Redesigning a nanobody against a bacterial Lcl C-terminal domain-containing protein

Our target is a bacterial Lcl C-terminal domain-containing protein, or possibly one domain of it: MSDKDRFQDSNSGVITDSQNEKEWLPKDSYGDLGKWANLQEGLNYANLMNQVYAGGHSDWRLPSKEEMLQIYDETLVQKDWEGNEIHIASVFLTGCSYYLWTNEKNETGQSLRIDLRSGDMEFIDPGEREHQAVRLIRSKK

Our starting binder is a nanobody of 115 residues: QVQLQESGGGLVQPGGSLRLSCAASGSISSNGIMGWYRQPPGKQREWVATILFFGFTYYADSVKGRFAISRDNAKNTVYLQMNDLKPEDTAVYYCNAFYGFEESWGQGTQVTVSS

In silico complex, binder last:
Amino acid sequence: MSDKDRFQDSNSGVITDSQNEKEWLPKDSYGDLGKWANLQEGLNYANLMNQVYAGGHSDWRLPSKEEMLQIYDETLVQKDWEGNEIHIASVFLTGCSYYLWTNEKNETGQSLRIDLRSGDMEFIDPGEREHQAVRLIRSKK
Amino acid sequence: QVQLQESGGGLVQPGGSLRLSCAASGSISSNGIMGWYRQPPGKQREWVATILFFGFTYYADSVKGRFAISRDNAKNTVYLQMNDLKPEDTAVYYCNAFYGFEESWGQGTQVTVSS
């Protein structure tokens, strides 16, 4: 089944995933704020987007590992902030980062991020900021 | 301290248009996220529209297609162009802004759409 049927730009300006009953913001924290974000700054961005009713909702959150893997697909092509290929649906907007935090932590306090250019996932220091961002998800009701 | 001042409210007939303005002044840090809320008579305040720092916009379903939010970053001003106004749009309209994580509200401007 093609992922094109699954990801659609809604009239509210968010991206719907009809297969998993999720919605995503069309940009990440870099695309919206112009700054890279460590994990805590990403959590602050989630709170801000909820306070400003982004997409008409206030229940945005960081995605899990599994939820990030639901939008990553090496057959899809979009462009990141510097024009390099990242592998998410083209309905997601350009100008965003390629490193995205998830809500996953390991026992030593490192946090999992995905590289949208390669699909690689790595636990790293949650204080790392360079090229990191968060992209917010919500569960549809 | 950021202060927000709305203007442009008034009395208008159904089907008419108004443009609201909200100017921010004071201790303005970098790029704000700005929006409009409204409080109809006897009702709770409700969200109308938001414009993000780089100009991306969101609208409540009840105003989508009729209202347009925009901003002039050089003037630290946000606008709400309201077209095809209806009696249910009657409310006090409030400007809201986040500069960083600090929320600010204007005092409000009355919009009345006569039946």
């Amino acid at each position: 089944m093609s992922d094109k049927d699954r990801f659609q730009d809604s009239n509210s300006g968010v991206i719907t995933d009809s297969q998993n009953e999720k919605e995503w913001l069309p940009k990440d924290s870099y695309g919206d704020l112009g700054k890279w974000a460590n994990l805590q700054e990403g959590l602050n961005y989630a709170n801000l987007m909820n306070q400003v009713y982004a997409g008409g909702h206030s229940d945005w959150r960081l995605p899990s590992k599994e939820e990030m893997l639901q939008i990553y697909d090496e057959t899809l092509v979009q462009k990141d902030w510097e024009g390099n290929e990242i592998h998410i649906a083209s309905v997601f907007l350009t100008g965003c980062s390629y490193y995205l935090w998830t809500n996953e932590k390991n026992e030593t306090g490192q946090s999992l991020r995905i590289d949208l250019r390669s699909g690689d996932m790595e636990f790293i220091d949650p204080g790392e900021r360079e090229h990191q961002a968060v992209r917010l998800i919500r569960s549809k009701k | 301290q950021v202060q927000l001042q709305e203007s442009g409210g008034g009395l208008v007939q159904p089907g008419g248009s108004l443009r609201l303005s909200c100017a921010a002044s004071g201790s303005i840090s970098s790029n704000g996220i700005m929006g409009w809320y409204r409080q109809p008579p006897g009702k709770q305040r409700e969200w109308v529209a938001t414009i993000l720092f780089f100009g991306f916009t969101y609208y409540a379903d009840s105003v989508k297609g009729r209202f347009a939010i925009s901003r002039d970053n050089a003037k630290n001003t946000v606008y709400l162009q309201m077209n095809d106004l209806k009696p249910e749009d009657t409310a006090v309209y409030y400007c809201n802004a986040f500069y960083g994580f600090e929320e600010s509200w204007g005092q409000g401007t009355q919009v009345t759409v006569s039946s």

The site centres on a target helix bearing N44, L48, Q51 and V52, flanked by D32, L33, G34 and K35 and by the loop from Y53 to G56. The nanobody meets it with I33 from CDR1, much of CDR2, F98 and F101 from CDR3, and some framework. Numbering is sequential along each chain, and from here on, residues belong to the binder unless I call them the target's. Nothing here has been tested at the bench: both the structures and the effects on binding are computed.

1. We begin with F56->S in CDR2, where the phenylalanine rests against target P26 and L93. Predicted binding is essentially unchanged, so the starting sequence remains the current lead. The serine finds no lasting partner, which suggests that the ring's contacts contribute little.

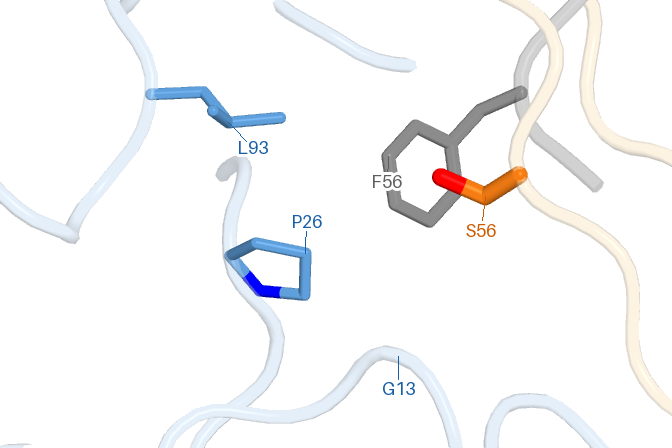
F56->S is shown with target G13, P26 and L93, with the old side chain gray, the new one orange and target residues blue. Throughout, dashed lines are the polar contacts of just the one model drawn; the description keeps to bonds found in a majority of the models.

2. Next come T50->S, F54->L and Y58->F, all in CDR2. T50 touches target V52 and hydrogen-bonds to its backbone, F54 covers target D32, L33 and G34, and Y58 lies against target A54 and G55. This design comes out far behind in the prediction. S50 and F58 keep the old contacts, but L54 moves to target K27, the binder shifts, and F101 leaves target L48 for target L33. Losing the ring at 54 may be responsible, though we cannot separate the replacements.

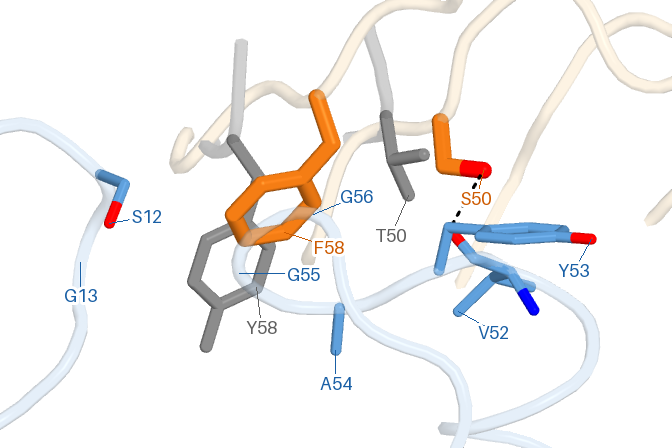
Y58->F and T50->S are shown with target S12, G13 and V52 through G56.

3. Now consider I33->V, F53->V and E103->W. I33 in CDR1 touches target L48 and V52, F53 in CDR2 grazes target D32, and E103 in CDR3 has no consistent partner. Together they are predicted to strengthen binding, and all are carried forward as the current lead. In a shifted pose, V33 keeps target L48, V53 meets target L33, and W103 lies against target L48 and Q51 while hydrogen-bonding to target N47. F98 gains target N44, though T50 gives up its hydrogen bond. Covering more of the helix with a large ring plausibly helps, but the valines may matter too.

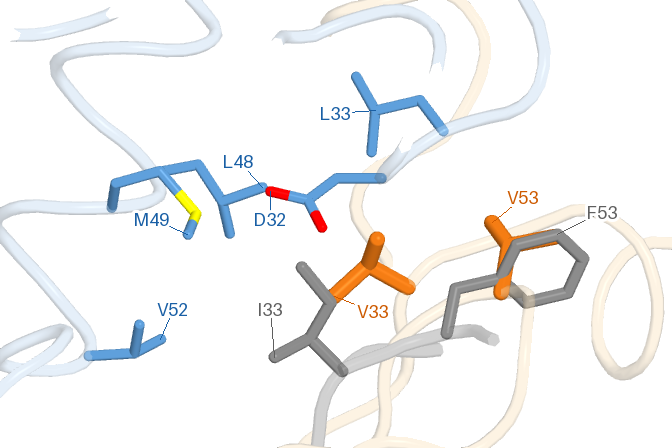
I33->V and F53->V are shown with target D32, L33, L48, M49 and V52.

4. On that background we have N31->D in CDR1 and G100->D in CDR3. N31 just brushes target K35, and G100 makes no regular contact. The pair comes out ahead in the prediction and joins the current lead. D31 has no lasting contact, while D100 lightly touches target K35. Added negative charge near a lysine may be favorable, although such sparse contacts explain little.

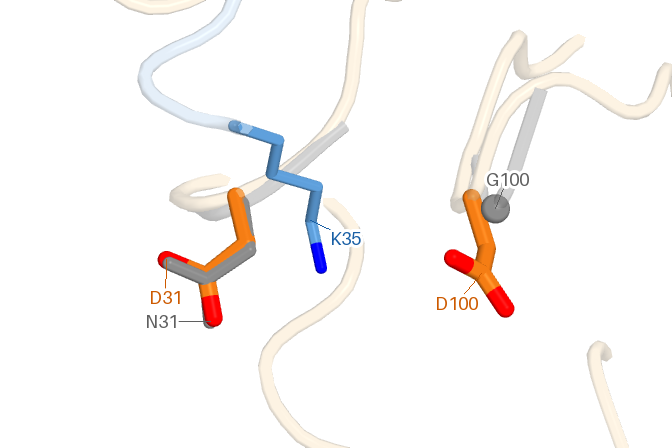
G100->D and N31->D are shown with target K35.

5. This design combines T50->M in CDR2 with F98->V in CDR3. The threonine sits against target V52, and the phenylalanine against target N44 and L48. Binding is predicted to weaken greatly, and neither replacement is kept. The binder cannot be placed with confidence, so we have no new contacts to read. Methionine might crowd its site, or valine might fall short of the helix.

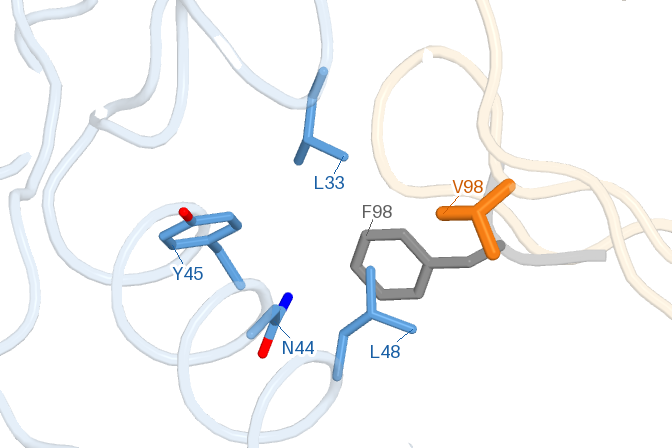
F98->V is shown with target L33, N44, Y45 and L48.

6. Here F98->K stands alone, exchanging the ring on target N44 and L48 for a flexible, charged chain. It is predicted to impair binding severely. No reliable pose emerges, but this time we can assign the effect to position 98. A likely reason is that lysine brings a charge beside the target's leucine while removing a broad nonpolar surface.

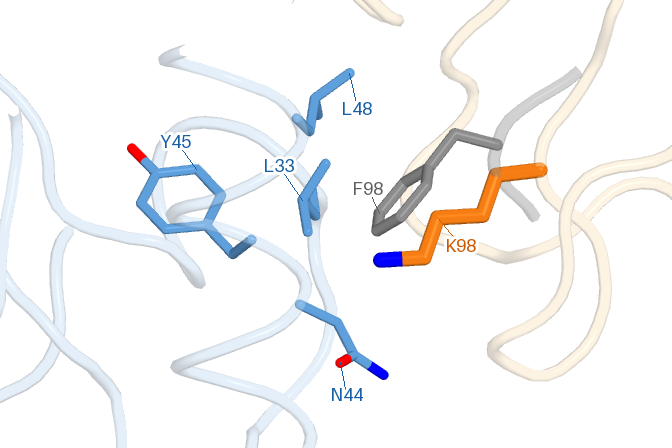
F98->K is laid onto the earlier design's pose, with target L33, N44, Y45 and L48.

7. We turn to F54->V, Y58->V and W103->M. In the current lead, F54 contacts target G31, D32 and G34, Y58 contacts target M49, V52 and A54, and W103 contacts target L48 and Q51. The prediction puts this design far behind. V54 has no dependable contact, V58 and M103 only skim the helix, and V53 loses target L33. D100 also ends up near the like charge of target E41. The smaller side chains probably cannot cover what the rings did.

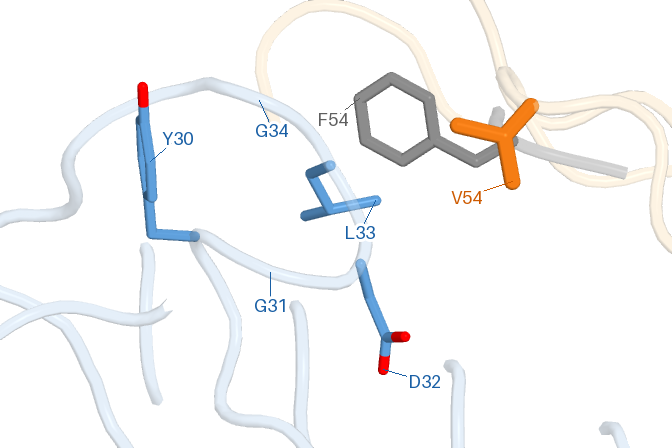
F54->V is shown with target Y30 through G34.

8. Take V33->W with Y58->I. The valine touches target L48, and the tyrosine spans target M49, V52 and A54. The combination is predicted to weaken binding sharply, and it yields no trustworthy placement. Tryptophan may be too bulky for position 33, although the loss of the tyrosine could also contribute.

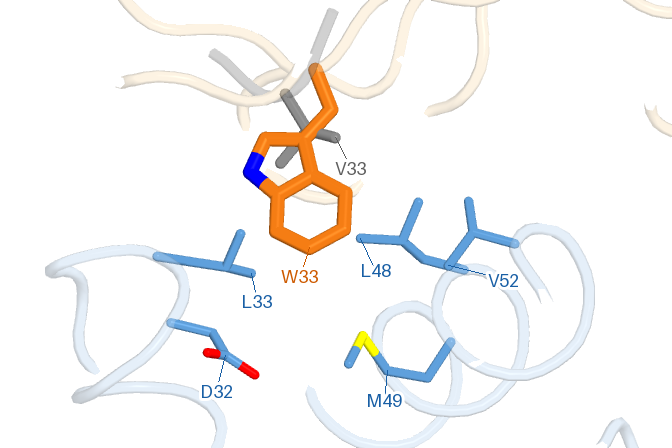
V33->W is shown with target D32, L33, L48, M49 and V52.

9. The next replacement is L52->M, at a CDR2 leucine that touches target D32. It is predicted to improve binding, and this design becomes the current lead. M52 keeps that contact and also reaches target M49, while F54 lets go of target G31. Methionine is longer than leucine and unbranched, which probably lets it extend to the nonpolar face of the helix.

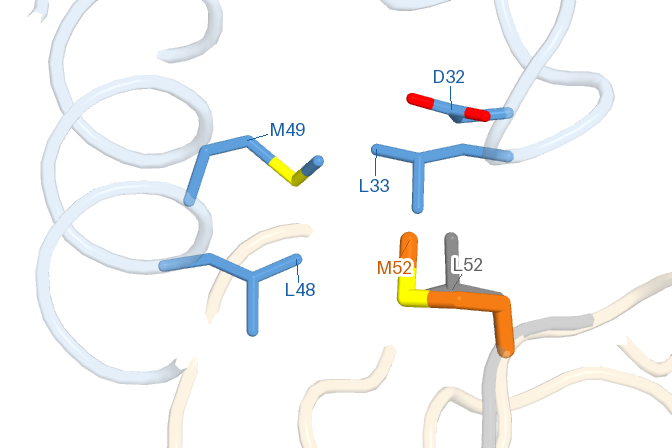
L52->M is shown with target D32, L33, L48 and M49.

10. Now V33->L, Y58->Q and F101->Y arrive together. V33 meets target L48, and Y58 meets target V52 and A54. F101, in CDR3, nestles among target L33, K35, A37 and E41, with its backbone hydrogen-bonded to target N44. In the prediction this design falls far behind, and its pose is too uncertain to interpret. Extra bulk at 33, a missing ring at 58 and an added hydroxyl at 101 are all possible causes.

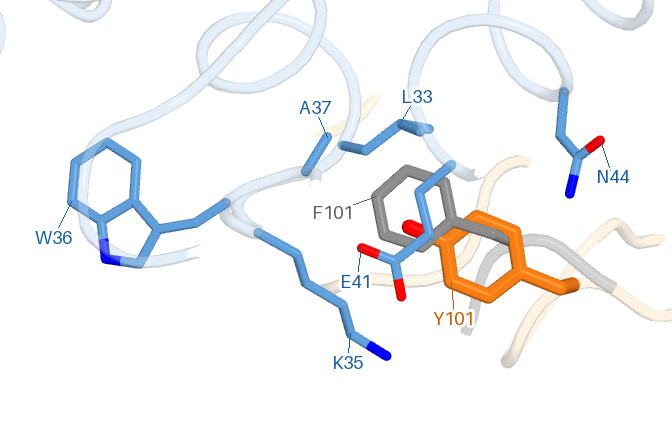
F101->Y is shown with target L33, K35, W36, A37, E41 and N44.

11. F54->I changes only the CDR2 ring that lies over target D32 and G34. The replacement is predicted to weaken binding. Isoleucine contacts target K27 instead, as leucine did in design 2, and neighboring V53 loses target L33. Hydrophobicity alone seems insufficient here, perhaps because a flat ring fits this stretch of backbone better than a branched chain.

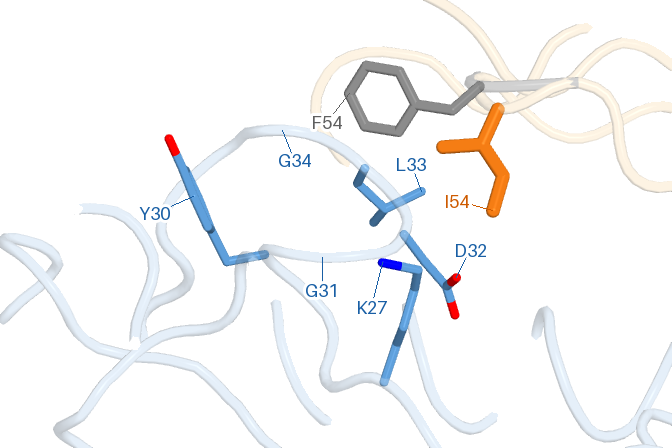
F54->I is shown with target K27 and Y30 through G34.

12. Consider F56->E, F98->Y and W103->F. By now F56 has no regular partner, F98 touches target N44 and L48, and W103 touches target L48. This set comes out behind in the prediction. Y98 keeps its contacts, adds target L33 and hydrogen-bonds to target N44, and F103 still meets target L48. E56, however, lies near target D32. Repulsion between those acids is a plausible cost, though the ring changes may share the blame.

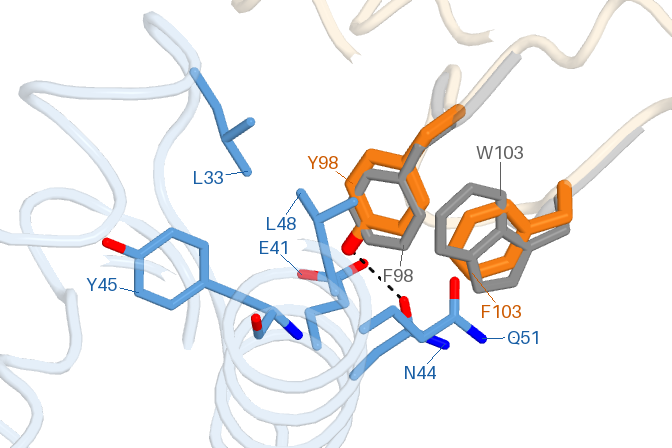
F98->Y and W103->F are shown with target L33, E41, N44, Y45, L48 and Q51.

13. Within CDR2 we have F54->Q and Y58->G. The first ring covers target D32 and G34, the second target V52 and A54. The pair is predicted to impair binding. Q54 only grazes target K27, G31 and D32, G58 holds no contact, and framework Y37 loses a hydrogen bond to target Q51. Reduced packing along CDR2 is the likely explanation.

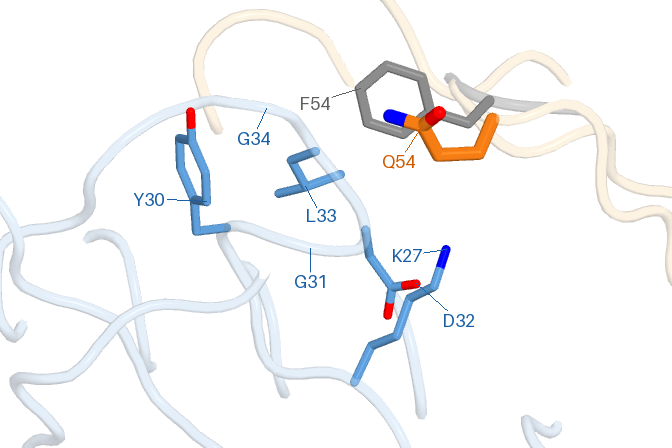
F54->Q is shown with target K27 and Y30 through G34.

14. This design makes M52->H, Y58->F and W103->Y. M52 reaches target D32 and M49, Y58 rests on target V52 and A54, and W103 leans on target L48. Predicted binding is much weaker, and no convincing pose is found. Histidine may be too polar and rigid to stand in for methionine, but we have no contacts to support that idea.

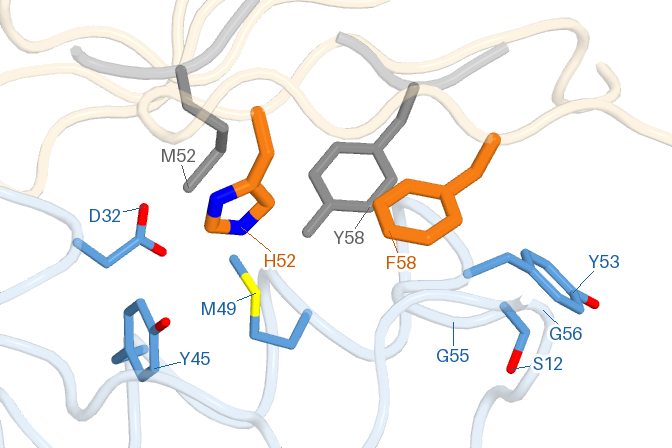
M52->H and Y58->F are shown with target residues including D32, Y45, M49, Y53 and G55.

15. F98->L puts an aliphatic side chain where the CDR3 ring meets target N44 and L48. It comes out behind the current lead in the prediction. Leucine retains target L48 but not target N44. Meanwhile M52 gains target L48, and D100 trades a salt bridge with target K35 for one with target R129. The ring apparently spans neighboring turns of the helix better than leucine can.

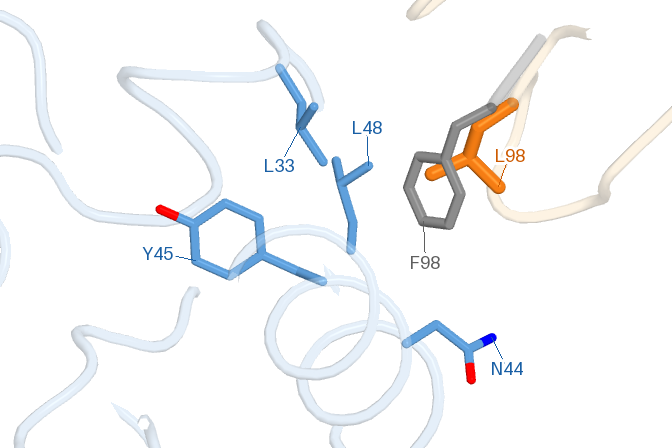
F98->L is shown with target L33, N44, Y45 and L48.

16. In CDR3 we have F98->Y, D100->Y and F101->Y. F98 touches target N44 and L48, D100 pairs with target K35, and F101 sits among target L33, K35, A37 and E41. These replacements are predicted to impair binding greatly. Y98 hydrogen-bonds to the backbone of target N44, and Y101 to that of target K35 and W36. Yet Y100 merely rests against target K35, and the backbone bond from 101 to target N44 disappears. The new bonds may not repay the lost salt bridge and the cost of stripping water from hydroxyls.

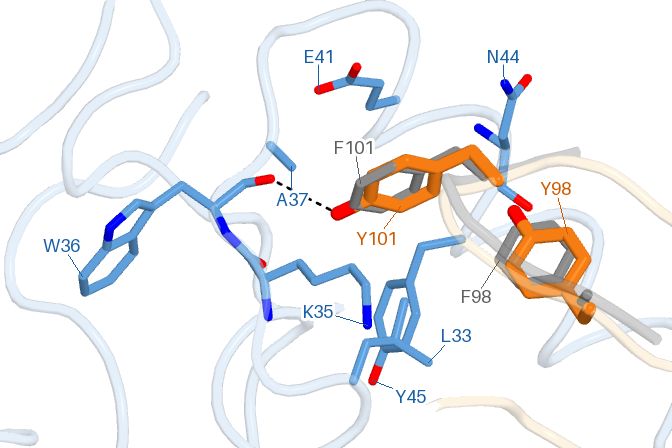
F101->Y and F98->Y are shown with target L33, K35, W36, A37, E41, N44 and Y45.

The best overall is design 9, which carries N31->D, I33->V, L52->M, F53->V, G100->D and E103->W and comes out far ahead of the start in the prediction. Its interface is modelled with confidence, and this is its sequence: QVQLQESGGGLVQPGGSLRLSCAASGSISSDGVMGWYRQPPGKQREWVATIMVFGFTYYADSVKGRFAISRDNAKNTVYLQMNDLKPEDTAVYYCNAFYDFEWSWGQGTQVTVSS

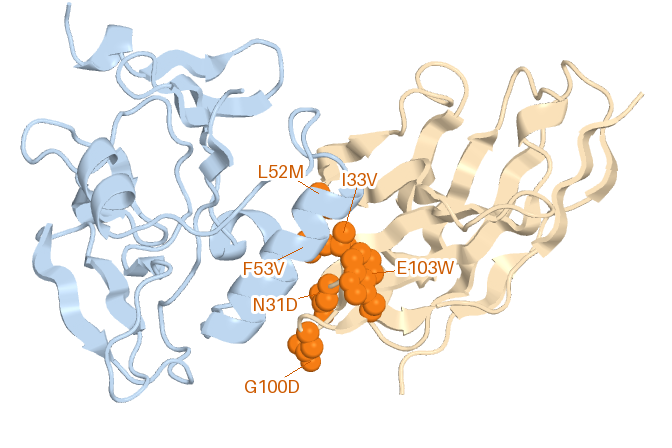
The whole final complex is shown with the target pale blue, the binder pale orange and the side chains that differ from the start as orange spheres.

So what does this target want? The predictions favor a largely nonpolar cover for its helix, with V33, F98 and W103 around target L48, and W47, T50 and Y58 around target V52. Single replacements give the firmest evidence, favoring phenylalanine at 98 and 54 and a flexible methionine at 52. Grouped replacements give more tentative support to valines at 33 and 53, tyrosine at 58, phenylalanine at 101, tryptophan at 103, and an aspartate at 100 to pair with target K35.

The predictions argue against lysine or leucine at 98 and against branched aliphatic chains at 54. With less certainty, they discourage bulk at 33, an acid at 56 near target D32, and exchanging the CDR3 phenylalanines for tyrosines, even where that adds hydrogen bonds.